Researcher: The target is an extensin family protein from an unclassified Methylocystis, possibly a single domain of it.

Its sequence is: MANLRAAGVAFEPAQAPAGALDGCAIEAPVRLASVTVGIRRVALNAKPLLGCAFALQFSDYVKNLLAPLGAGTMGASLVAIDTGPGYECRGRNHDNGAKLSAHAKGLALDVGAFVFSDGRKIAVDAQPDAQSTAYVRGLRTAACGWFTTVLGPGSDLYHASHLHFDIERHGSNGGYRICQ

The starting design, a 69-residue minibinder, is: GKKKFYKIFQSVKDTEDRKFVVIVIAEAYTYGKDTDKVVDYLVQEVPISKKDVIILIKYFFEVLKEEEQ

This is the structural model for those sequences.
Amino acid sequence: MANLRAAGVAFEPAQAPAGALDGCAIEAPVRLASVTVGIRRVALNAKPLLGCAFALQFSDYVKNLLAPLGAGTMGASLVAIDTGPGYECRGRNHDNGAKLSAHAKGLALDVGAFVFSDGRKIAVDAQPDAQSTAYVRGLRTAACGWFTTVLGPGSDLYHASHLHFDIERHGSNGGYRICQ
Amino acid sequence: GKKKFYKIFQSVKDTEDRKFVVIVIAEAYTYGKDTDKVVDYLVQEVPISKKDVIILIKYFFEVLKEEEQ
């Protein structure tokens, strides 16, 4: 919590809903409302429910990559990010017989679009021009600096319309990264 | 290519160094900075070879370039 306040992140402490599946839990849950970037705020209007560790990583990614790359490539300011709900008590790819999703620990977030100060809304699954295509490709390529799992359109059938980011550990020593 | 980019990128063990590398490369593209100076800077700041930095920059710049119409 203190680290989020120091980073200039607007958030609300929260509790996870009771989960139907065994093992669903969030450590230090928060609802992430916005990230301050200079004198501006980048809003997450869905107020996704996230573990504090993930909220810190995503906020740092917004502040240090998504916003500045947006200004440089799009020529406008990033003002909002359209996300999923964050926490979801479910198995991977909505298969409750499979291993629990990182969403079931509050360690993941799906992103569907980026909203700019000039009114443009850039969807992850469809960019109208080369400029917005470059932005989405660039931010996706950079994402493995912050996240251990990056999936999106072209990864599989389940990620055709959004980017998926998580910080779940992979491998016995946590050394694997899934960057797609 | 993409596989080579991520293999090199993941070989940078420190998480903050990985972030720093892509932030610096993105800034270099955005402001049209001298690539040779960016390479020298990154090699000084991060434990990564000059050859590997050049590969990272080349690929990321290709990703950021607008596609031909």
């Amino acid at each position: 919590m203190a680290n989020l306040r120091a980073a200039g992140v607007a958030f609300e402490p929260a509790q996870a809903p009771a989960g139907a599946l065994d093992g669903c839990a969030i450590e230090a849950p928060v609802r992430l409302a916005s990230v301050t970037v200079g004198i501006r705020r980048v809003a997450l209007n869905a107020k996704p429910l996230l573990g504090c560790a993930f909220a810190l990583q995503f906020s740092d990614y917004v502040k240090n990559l998504l916003a500045p790359l947006g200004a440089g490539t799009m020529g406008a300011s990033l003002v909002a990010i359209d996300t999923g709900p964050g926490y979801e008590c479910r198995g991977r790819n909505h298969d409750n017989g499979a291993k629990l999703s990182a969403h079931a620990k509050g360690l993941a977030l799906d992103v569907g679009a980026f909203v700019f100060s000039d009114g443009r809304k850039i969807a992850v699954d469809a960019q109208p021009d080369a400029q917005s295509t470059a932005y989405v490709r660039g931010l996706r390529t950079a994402a493995c600096g912050w996240f251990t799992t990056v999936l999106g359109p072209g990864s599989d059938l389940y990620h055709a319309s959004h980017l998926h980011f998580d910080i779940e550990r992979h491998g016995s020593n946590g050394g694997y990264r899934i960057c797609q | 290519g993409k596989k080579k980019f991520y293999k090199i990128f993941q070989s940078v063990k420190d998480t903050e160094d990985r972030k720093f590398v892509v932030i610096v490369i993105a800034e270099a593209y955005t402001y049209g900075k001298d690539t040779d100076k960016v390479v020298d800077y990154l090699v000084q700041e991060v434990p990564i070879s000059k050859k590997d930095v050049i590969i990272l920059i080349k690929y990321f710049f290709e990703v950021l370039k607008e596609e031909e119409q």

What is the site like?

Modeller: It is mostly helical, spanning target residues from Gln57 to Thr73 and from Ala134 to Trp146, with Arg177 and Cys179 in a loop. The structures and binding outcomes we discuss are all computed, with no experimental measurements behind them. Each variant is made from the best design so far, the incumbent, and compared with it.

Researcher: Take Y6F, F60L and E66R. Binder Tyr6, in helix 1, hydrogen-bonds to the target's Thr141 backbone and touches Cys179. Phe60, in helix 4, covers target Gly138, Thr141 and Ala142, while loop residue Glu66 grazes target Ala130 and Gln131. Do these mutations affect binding?

Modeller: They seem to: predicted binding weakens greatly. No reliable complex emerges, so the three effects cannot be separated.

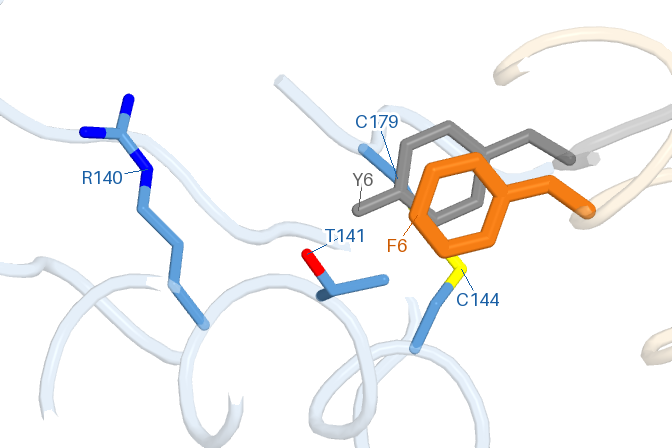
Y6F near target Thr141 and Cys179, with the old side chain gray, the new one orange and target residues blue. Each close-up shows one of several predicted models, with close polar atoms joined by dashes; the text counts only contacts that most of the models share.

Researcher: Binder Gln10, in helix 1, lies against target Arg177 and hydrogen-bonds to its backbone. Is the Q10M variant a stronger binder?

Modeller: No, it is predicted to be far weaker, with no clear placement on the target. Methionine cannot make that hydrogen bond, but whether this causes the drop is unclear.

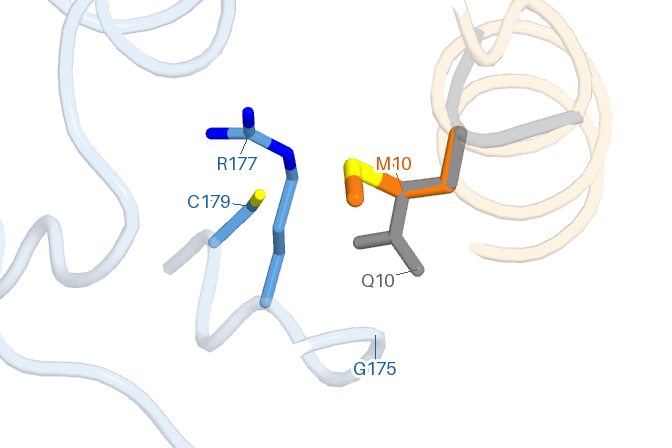
Q10M overlaid on the incumbent's pose, near target Gly175, Arg177 and Cys179.

Researcher: In binder helix 2, Lys19 forms a salt bridge with target Asp60, hydrogen-bonds to Gln57 and lies over Gly145 and Trp146. Binder Ile23 meets target Asn64 and Trp146. True or false: K19M and I23Y, with F60T at the Gly138 patch of the target, reduce binding.

Modeller: True, predicted binding is much poorer, and the complex is unresolved. Losing a charge, crowding position 23 or removing an aromatic ring could each contribute.

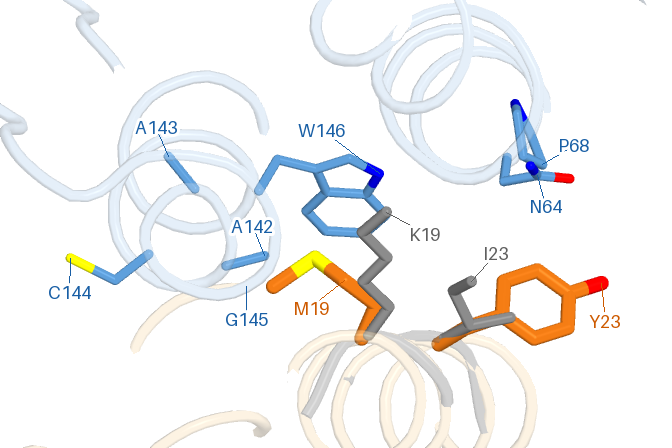
K19M and I23Y overlaid on the incumbent's pose, near target Asn64, Gly145 and Trp146.

Researcher: Does K19W alone, replacing that partner of target Asp60 and Gln57, make the binder stick better?

Modeller: No, it makes modelled binding far worse, leaving no dependable pose. Lysine probably suits this spot because its carbon chain covers target Trp146 while its charged tip reaches Asp60. Tryptophan is bulky and uncharged.

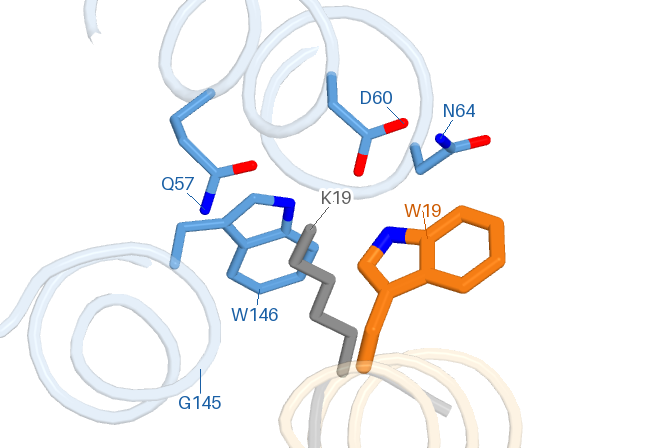
K19W overlaid on the incumbent's pose, near target Gln57, Asp60 and Trp146.

Researcher: Predict the outcome of K19W with Y6L and E67I. Besides the lysine, these replace the ring beside target Thr141 and Cys179, and a loop glutamate that skims target Ala130.

Modeller: Complex formation is predicted to be strongly disfavoured, with no settled arrangement. K19W may be explanation enough, and its companions do not rescue it.

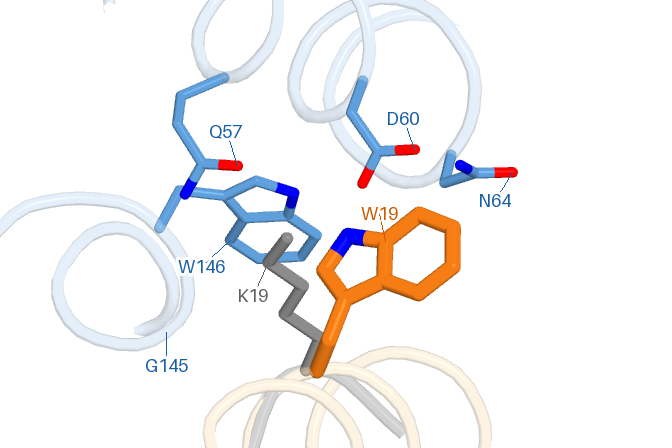
K19W superimposed on the incumbent's pose, beside target Asp60, Asn64 and Trp146.

Researcher: Tell me whether R18H, A26S and E67D affect binding. In helix 2, binder Arg18 rests against target Arg177 despite their like charges, and Ala26 brushes target Leu65 and Leu69. Binder Glu67 only skims target Ala130.

Modeller: They seem to: computed binding weakens sharply, and the binder's position becomes uncertain. Any relief of charge repulsion is apparently outweighed, perhaps by lost arginine packing or a polar serine near leucines.

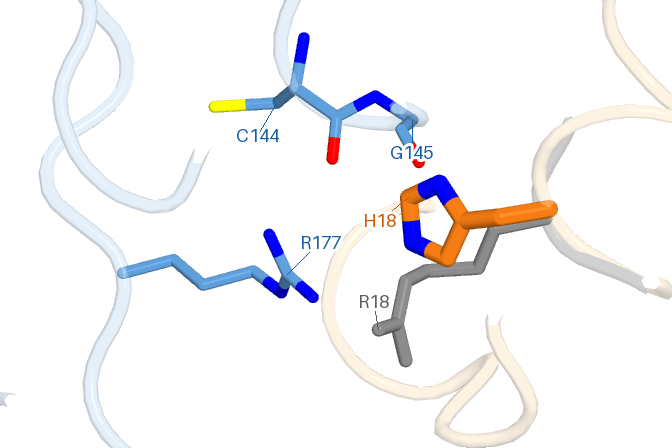
R18H overlaid on the incumbent's pose, near target Cys144, Gly145 and Arg177.

Researcher: Binder Thr30, in helix 2, sits against target Gly72. Is the T30V variant a stronger binder?

Modeller: Yes, it is predicted to be stronger and becomes the incumbent. Val30 keeps that contact, and the backbone of binder Val63 gains a hydrogen bond to target Arg137. Valine swaps a hydroxyl for a methyl while keeping threonine's shape, which probably suits this nonpolar spot.

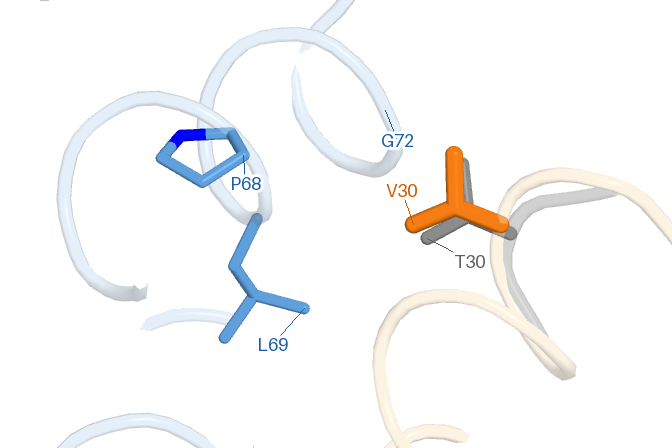
T30V beside target Pro68, Leu69 and Gly72.

Researcher: True or false: Y6F, T15R and V22M reduce binding. Binder Tyr6 touches target Thr141 and Cys179. In helix 2, Thr15 grazes target Gln57 and Gly145, and Val22 nestles against target Ala142 and Trp146.

Modeller: True, the variant is predicted to bind less well. All three positions keep their partners, but binder Val63 loses its hydrogen bond to target Arg137. Methionine may be too long for valine's space, though nothing isolates it.

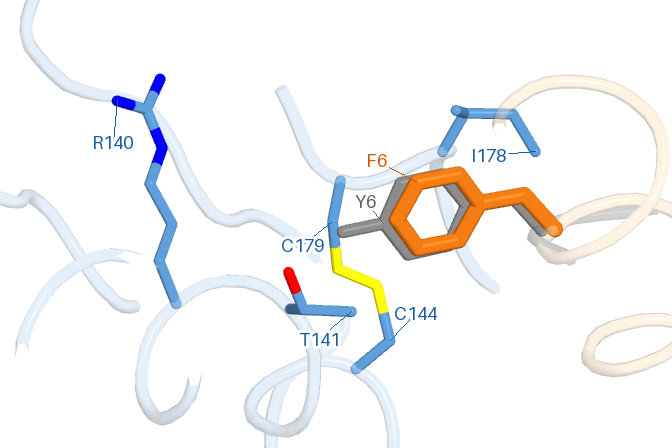
Y6F beside target Thr141, Cys144 and Cys179.

Researcher: Do Q10L, V12L and F60Y make the binder stick better? Gln10 now hydrogen-bonds to the backbones of target Gly175 and Arg177, touching Tyr176 too. Binder Val12, in a loop, has no lasting contact, and Phe60 covers target Gly138, Thr141 and Ala142.

Modeller: Yes, predicted binding improves, and all three carry forward. Tyr60 retains the ring's contacts and adds a hydrogen bond to the target's Gly138 backbone. Leu10 lies against target Arg177 and Cys179, while binder Tyr59 loses contact with target Thr141. The new hydroxyl or leucine's packing may help. Glutamine's hydrogen bonds are dispensable here, which leaves the Q10M result unexplained.

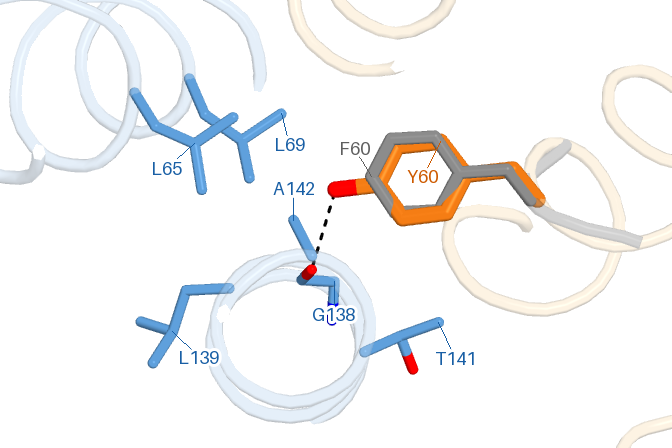
F60Y beside target Gly138, Thr141 and Ala142.

Researcher: Predict the outcome of Y6F alone. In this incumbent, Tyr6 hydrogen-bonds to the target's Thr141 backbone and presses against Thr141 and Cys179.

Modeller: It is predicted to leave complex formation about the same, so the incumbent stays. Phe6 keeps the packing without the hydrogen bond, and binder Glu67 gains a salt bridge to target Arg137. The hydroxyl appears optional.

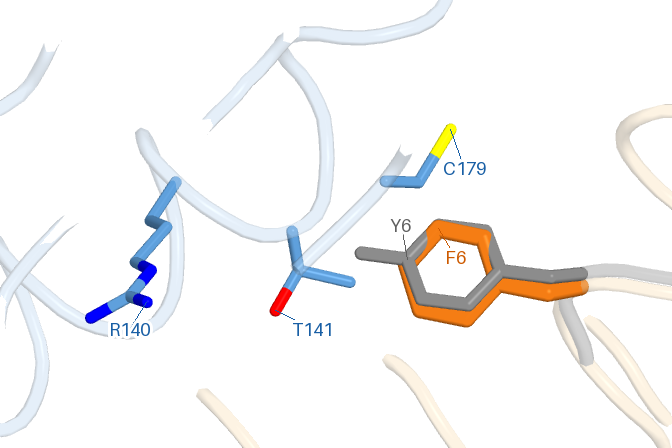
Y6F beside target Arg140, Thr141 and Cys179.

Researcher: Tell me whether that same Y6F affects binding when joined by T15R and E66G. Binder Thr15 only brushes target Gly145 and Arg177, while Glu66 rests on target Ala130 and Gln131.

Modeller: The set seems to: predicted binding improves, making this the incumbent. Phe6 keeps its packing, Arg15 reaches target Gln57, and Gly66 grazes target Ala134. Binder Arg18 gains a hydrogen bond to the target's Cys144 backbone, Tyr29 meets target Thr73, and Glu68 forms a salt bridge with target Arg137, which loses its bonds to the binder's Val63 and Lys65 backbones.

Since Y6F alone is neutral, arginine's reach or a more flexible loop may be responsible. The result also casts suspicion on V22M in the earlier variant with Y6F and T15R, although the background differs.

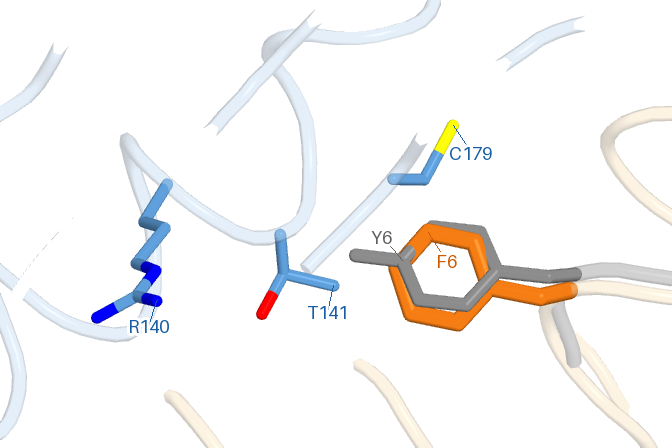
Y6F with target Arg140, Thr141 and Cys179 around it.

Researcher: Is the K19Y, V22M and E68W variant stronger? Binder Lys19 and Glu68 pair with target Asp60 and Arg137 respectively, and Val22 contacts target Ala142 and Trp146.

Modeller: No, it is expected to be far weaker, and no credible complex forms. Neither aromatic replacement can keep a salt bridge, and methionine may add crowding.

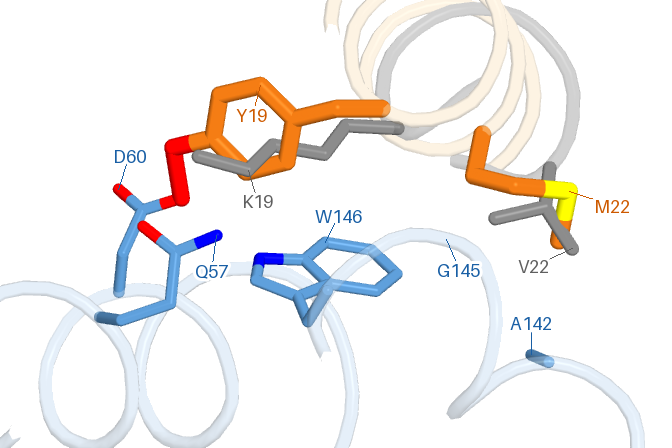
K19Y and V22M near target Asp60, Ala142 and Trp146.

Researcher: True or false: L10K, I23Q and V63L reduce binding. Leu10 touches target Arg177 and Cys179, Ile23 touches target Asn64 and Trp146, and Val63, in helix 4, touches target Arg137.

Modeller: True, predicted binding falls steeply. Those contacts persist, Leu63 adds target Thr141, and binder Arg18 and Val30 gain packing against target Arg177 and Leu69 respectively. However, the binder loses Arg18's hydrogen bond, Tyr29's contact and Glu68's salt bridge. Lysine beside the target's positive Arg177 is one plausible cause.

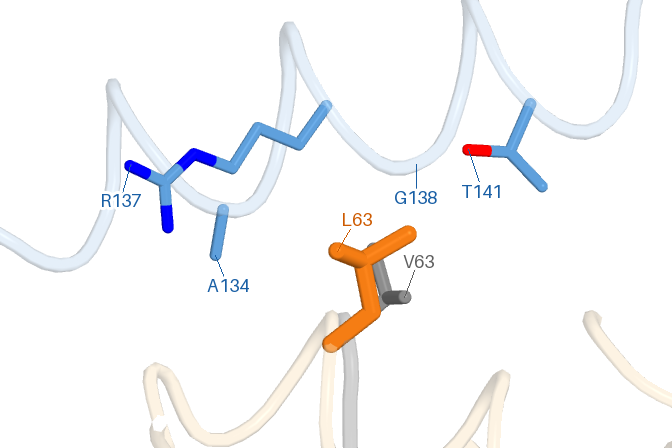
V63L near target Ala134, Arg137 and Thr141.

Researcher: Do F5M, V22T and I23T make the binder stick better? Phe5, in helix 1, leans on target Thr141, while Val22 and Ile23 both contact target Trp146.

Modeller: No, modelled binding is much worse, without a trustworthy pose. Possible causes are the missing ring and added polarity against the target's tryptophan.

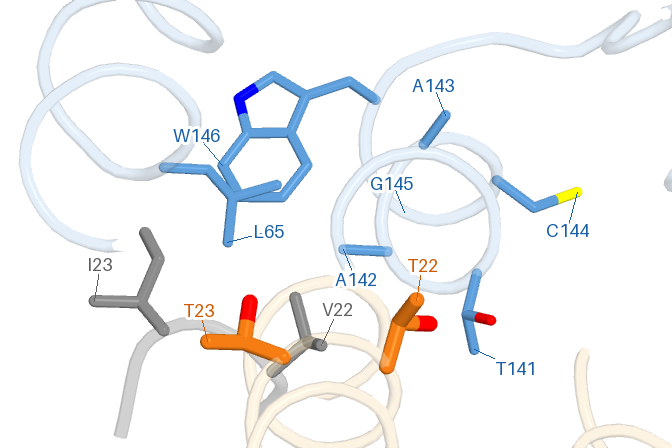
V22T and I23T near target Leu65, Ala142 and Trp146.

Researcher: Predict the outcome of F9A, Y60H and L64A. Phe9, in helix 1, covers target Cys144 and Gly145. In helix 4, Tyr60 bonds to target Gly138, and Leu64 meets target Leu69.

Modeller: Complex formation is predicted to be heavily disfavoured, and the binder cannot be placed reliably. All three side chains shrink, probably stripping away too much nonpolar surface.

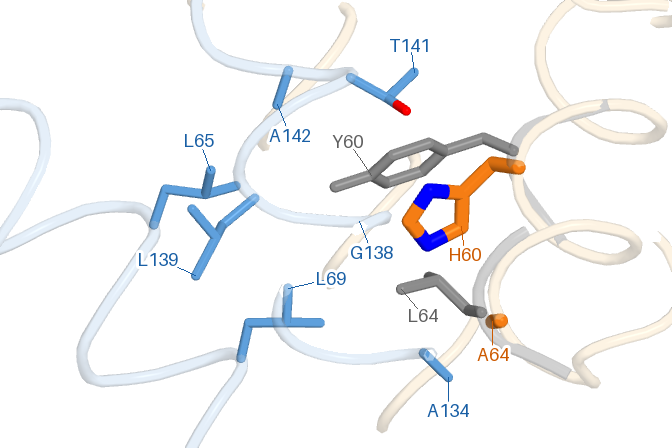
Y60H and L64A overlaid on the incumbent's pose, near target Leu69, Gly138 and Ala142.

Researcher: Tell me whether I23T alone, changing the isoleucine against target Asn64 and Trp146, affects binding.

Modeller: It doesn't appear to: predicted binding is similar, and the incumbent stays. Thr23 makes only glancing contact with both, while binder Val30 picks up target Leu69. The earlier drop involving I23T therefore probably reflects F5M, V22T or the combination.

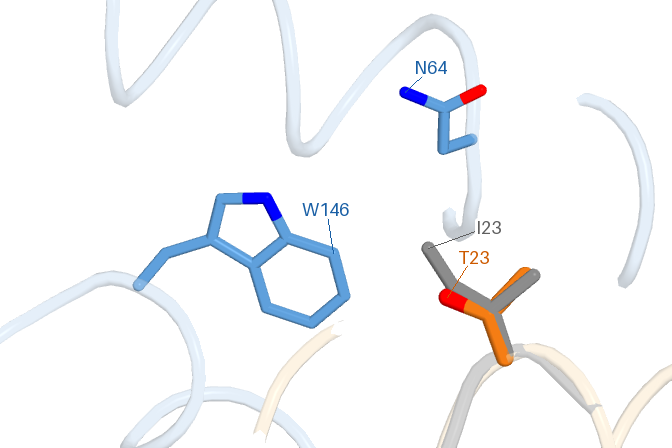
I23T beside target Asn64 and Trp146.

Researcher: Is the F5D, Y29E and E68Y variant stronger? Phe5 contacts target Thr141, Tyr29 in helix 2 contacts target Thr73, and Glu68 pairs with target Arg137.

Modeller: No, it is predicted to be far weaker, with no well-defined complex. Replacing two packing rings with acids is probably costly, as charges resist burial, and the salt bridge is also removed.

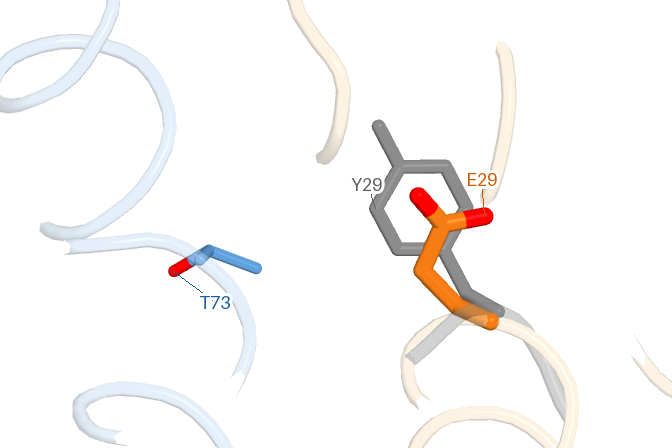
Y29E overlaid on the incumbent's pose, beside target Thr73.

Researcher: True or false: L64I, changing the leucine against target Leu69, reduces binding.

Modeller: True, it is predicted to bind less well. Ile64 contacts target Ala134 and Gly138 instead. Binder Phe6 loses target Thr141, Arg15 loses target Gln57, and Arg18 loses its bond to target Cys144. Branching closer to the backbone may shift how the whole binder sits.

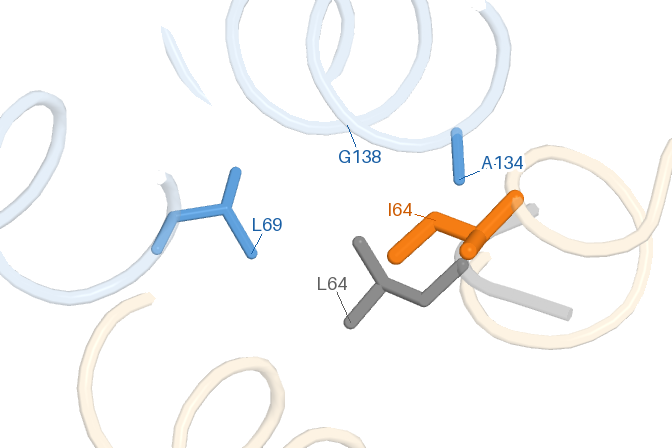
L64I near target Leu69, Ala134 and Gly138.

Researcher: Which design is best overall?

Modeller: The incumbent carrying Y6F, Q10L, V12L, T15R, T30V, F60Y and E66G. It is predicted to bind far better than the start, with a confidently modelled interface.

Its sequence is: GKKKFFKIFLSLKDREDRKFVVIVIAEAYVYGKDTDKVVDYLVQEVPISKKDVIILIKYYFEVLKGEEQ

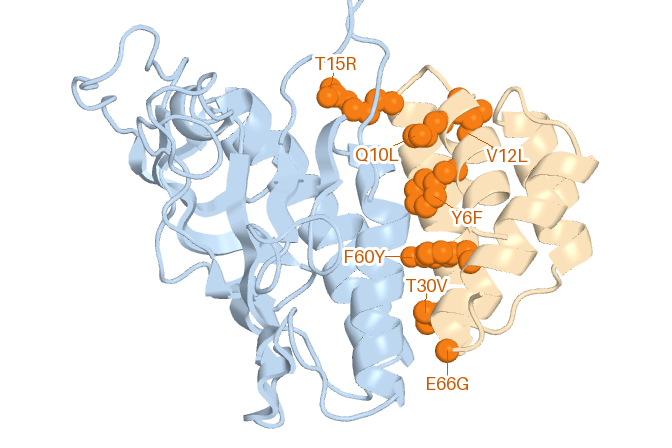
The final complex, with the target pale blue, the binder pale orange and side chains that differ from the start as orange spheres.

Researcher: What does this target want from a binder?

Modeller: The predictions favour a nonpolar face edged with charged partners. In binder helix 1, aromatic rings at 5, 6 and 9 and leucine at 10 cover target Thr141, Cys144, Gly145, Arg177 and Cys179. In helix 2, they favour Lys19 pairing with target Asp60, compact Val22 against target Trp146, and Val30 against target Gly72. In helix 4, Tyr60 both packs and hydrogen-bonds at target Gly138, and Leu64 reaches target Leu69. Binder Arg15, Arg18, Tyr29 and Glu68 complete the rim.

Single mutations support Lys19, Val30 and Leu64 most directly, while position 6 tolerates either tyrosine or phenylalanine and position 23 accepts threonine. The predictions argue against tryptophan at 19, methionine at 10 and isoleucine at 64. Less certainly, because those mutations come in groups, they discourage removing the interface rings, lengthening Val22 or making it polar, and adding positive charge at position 10.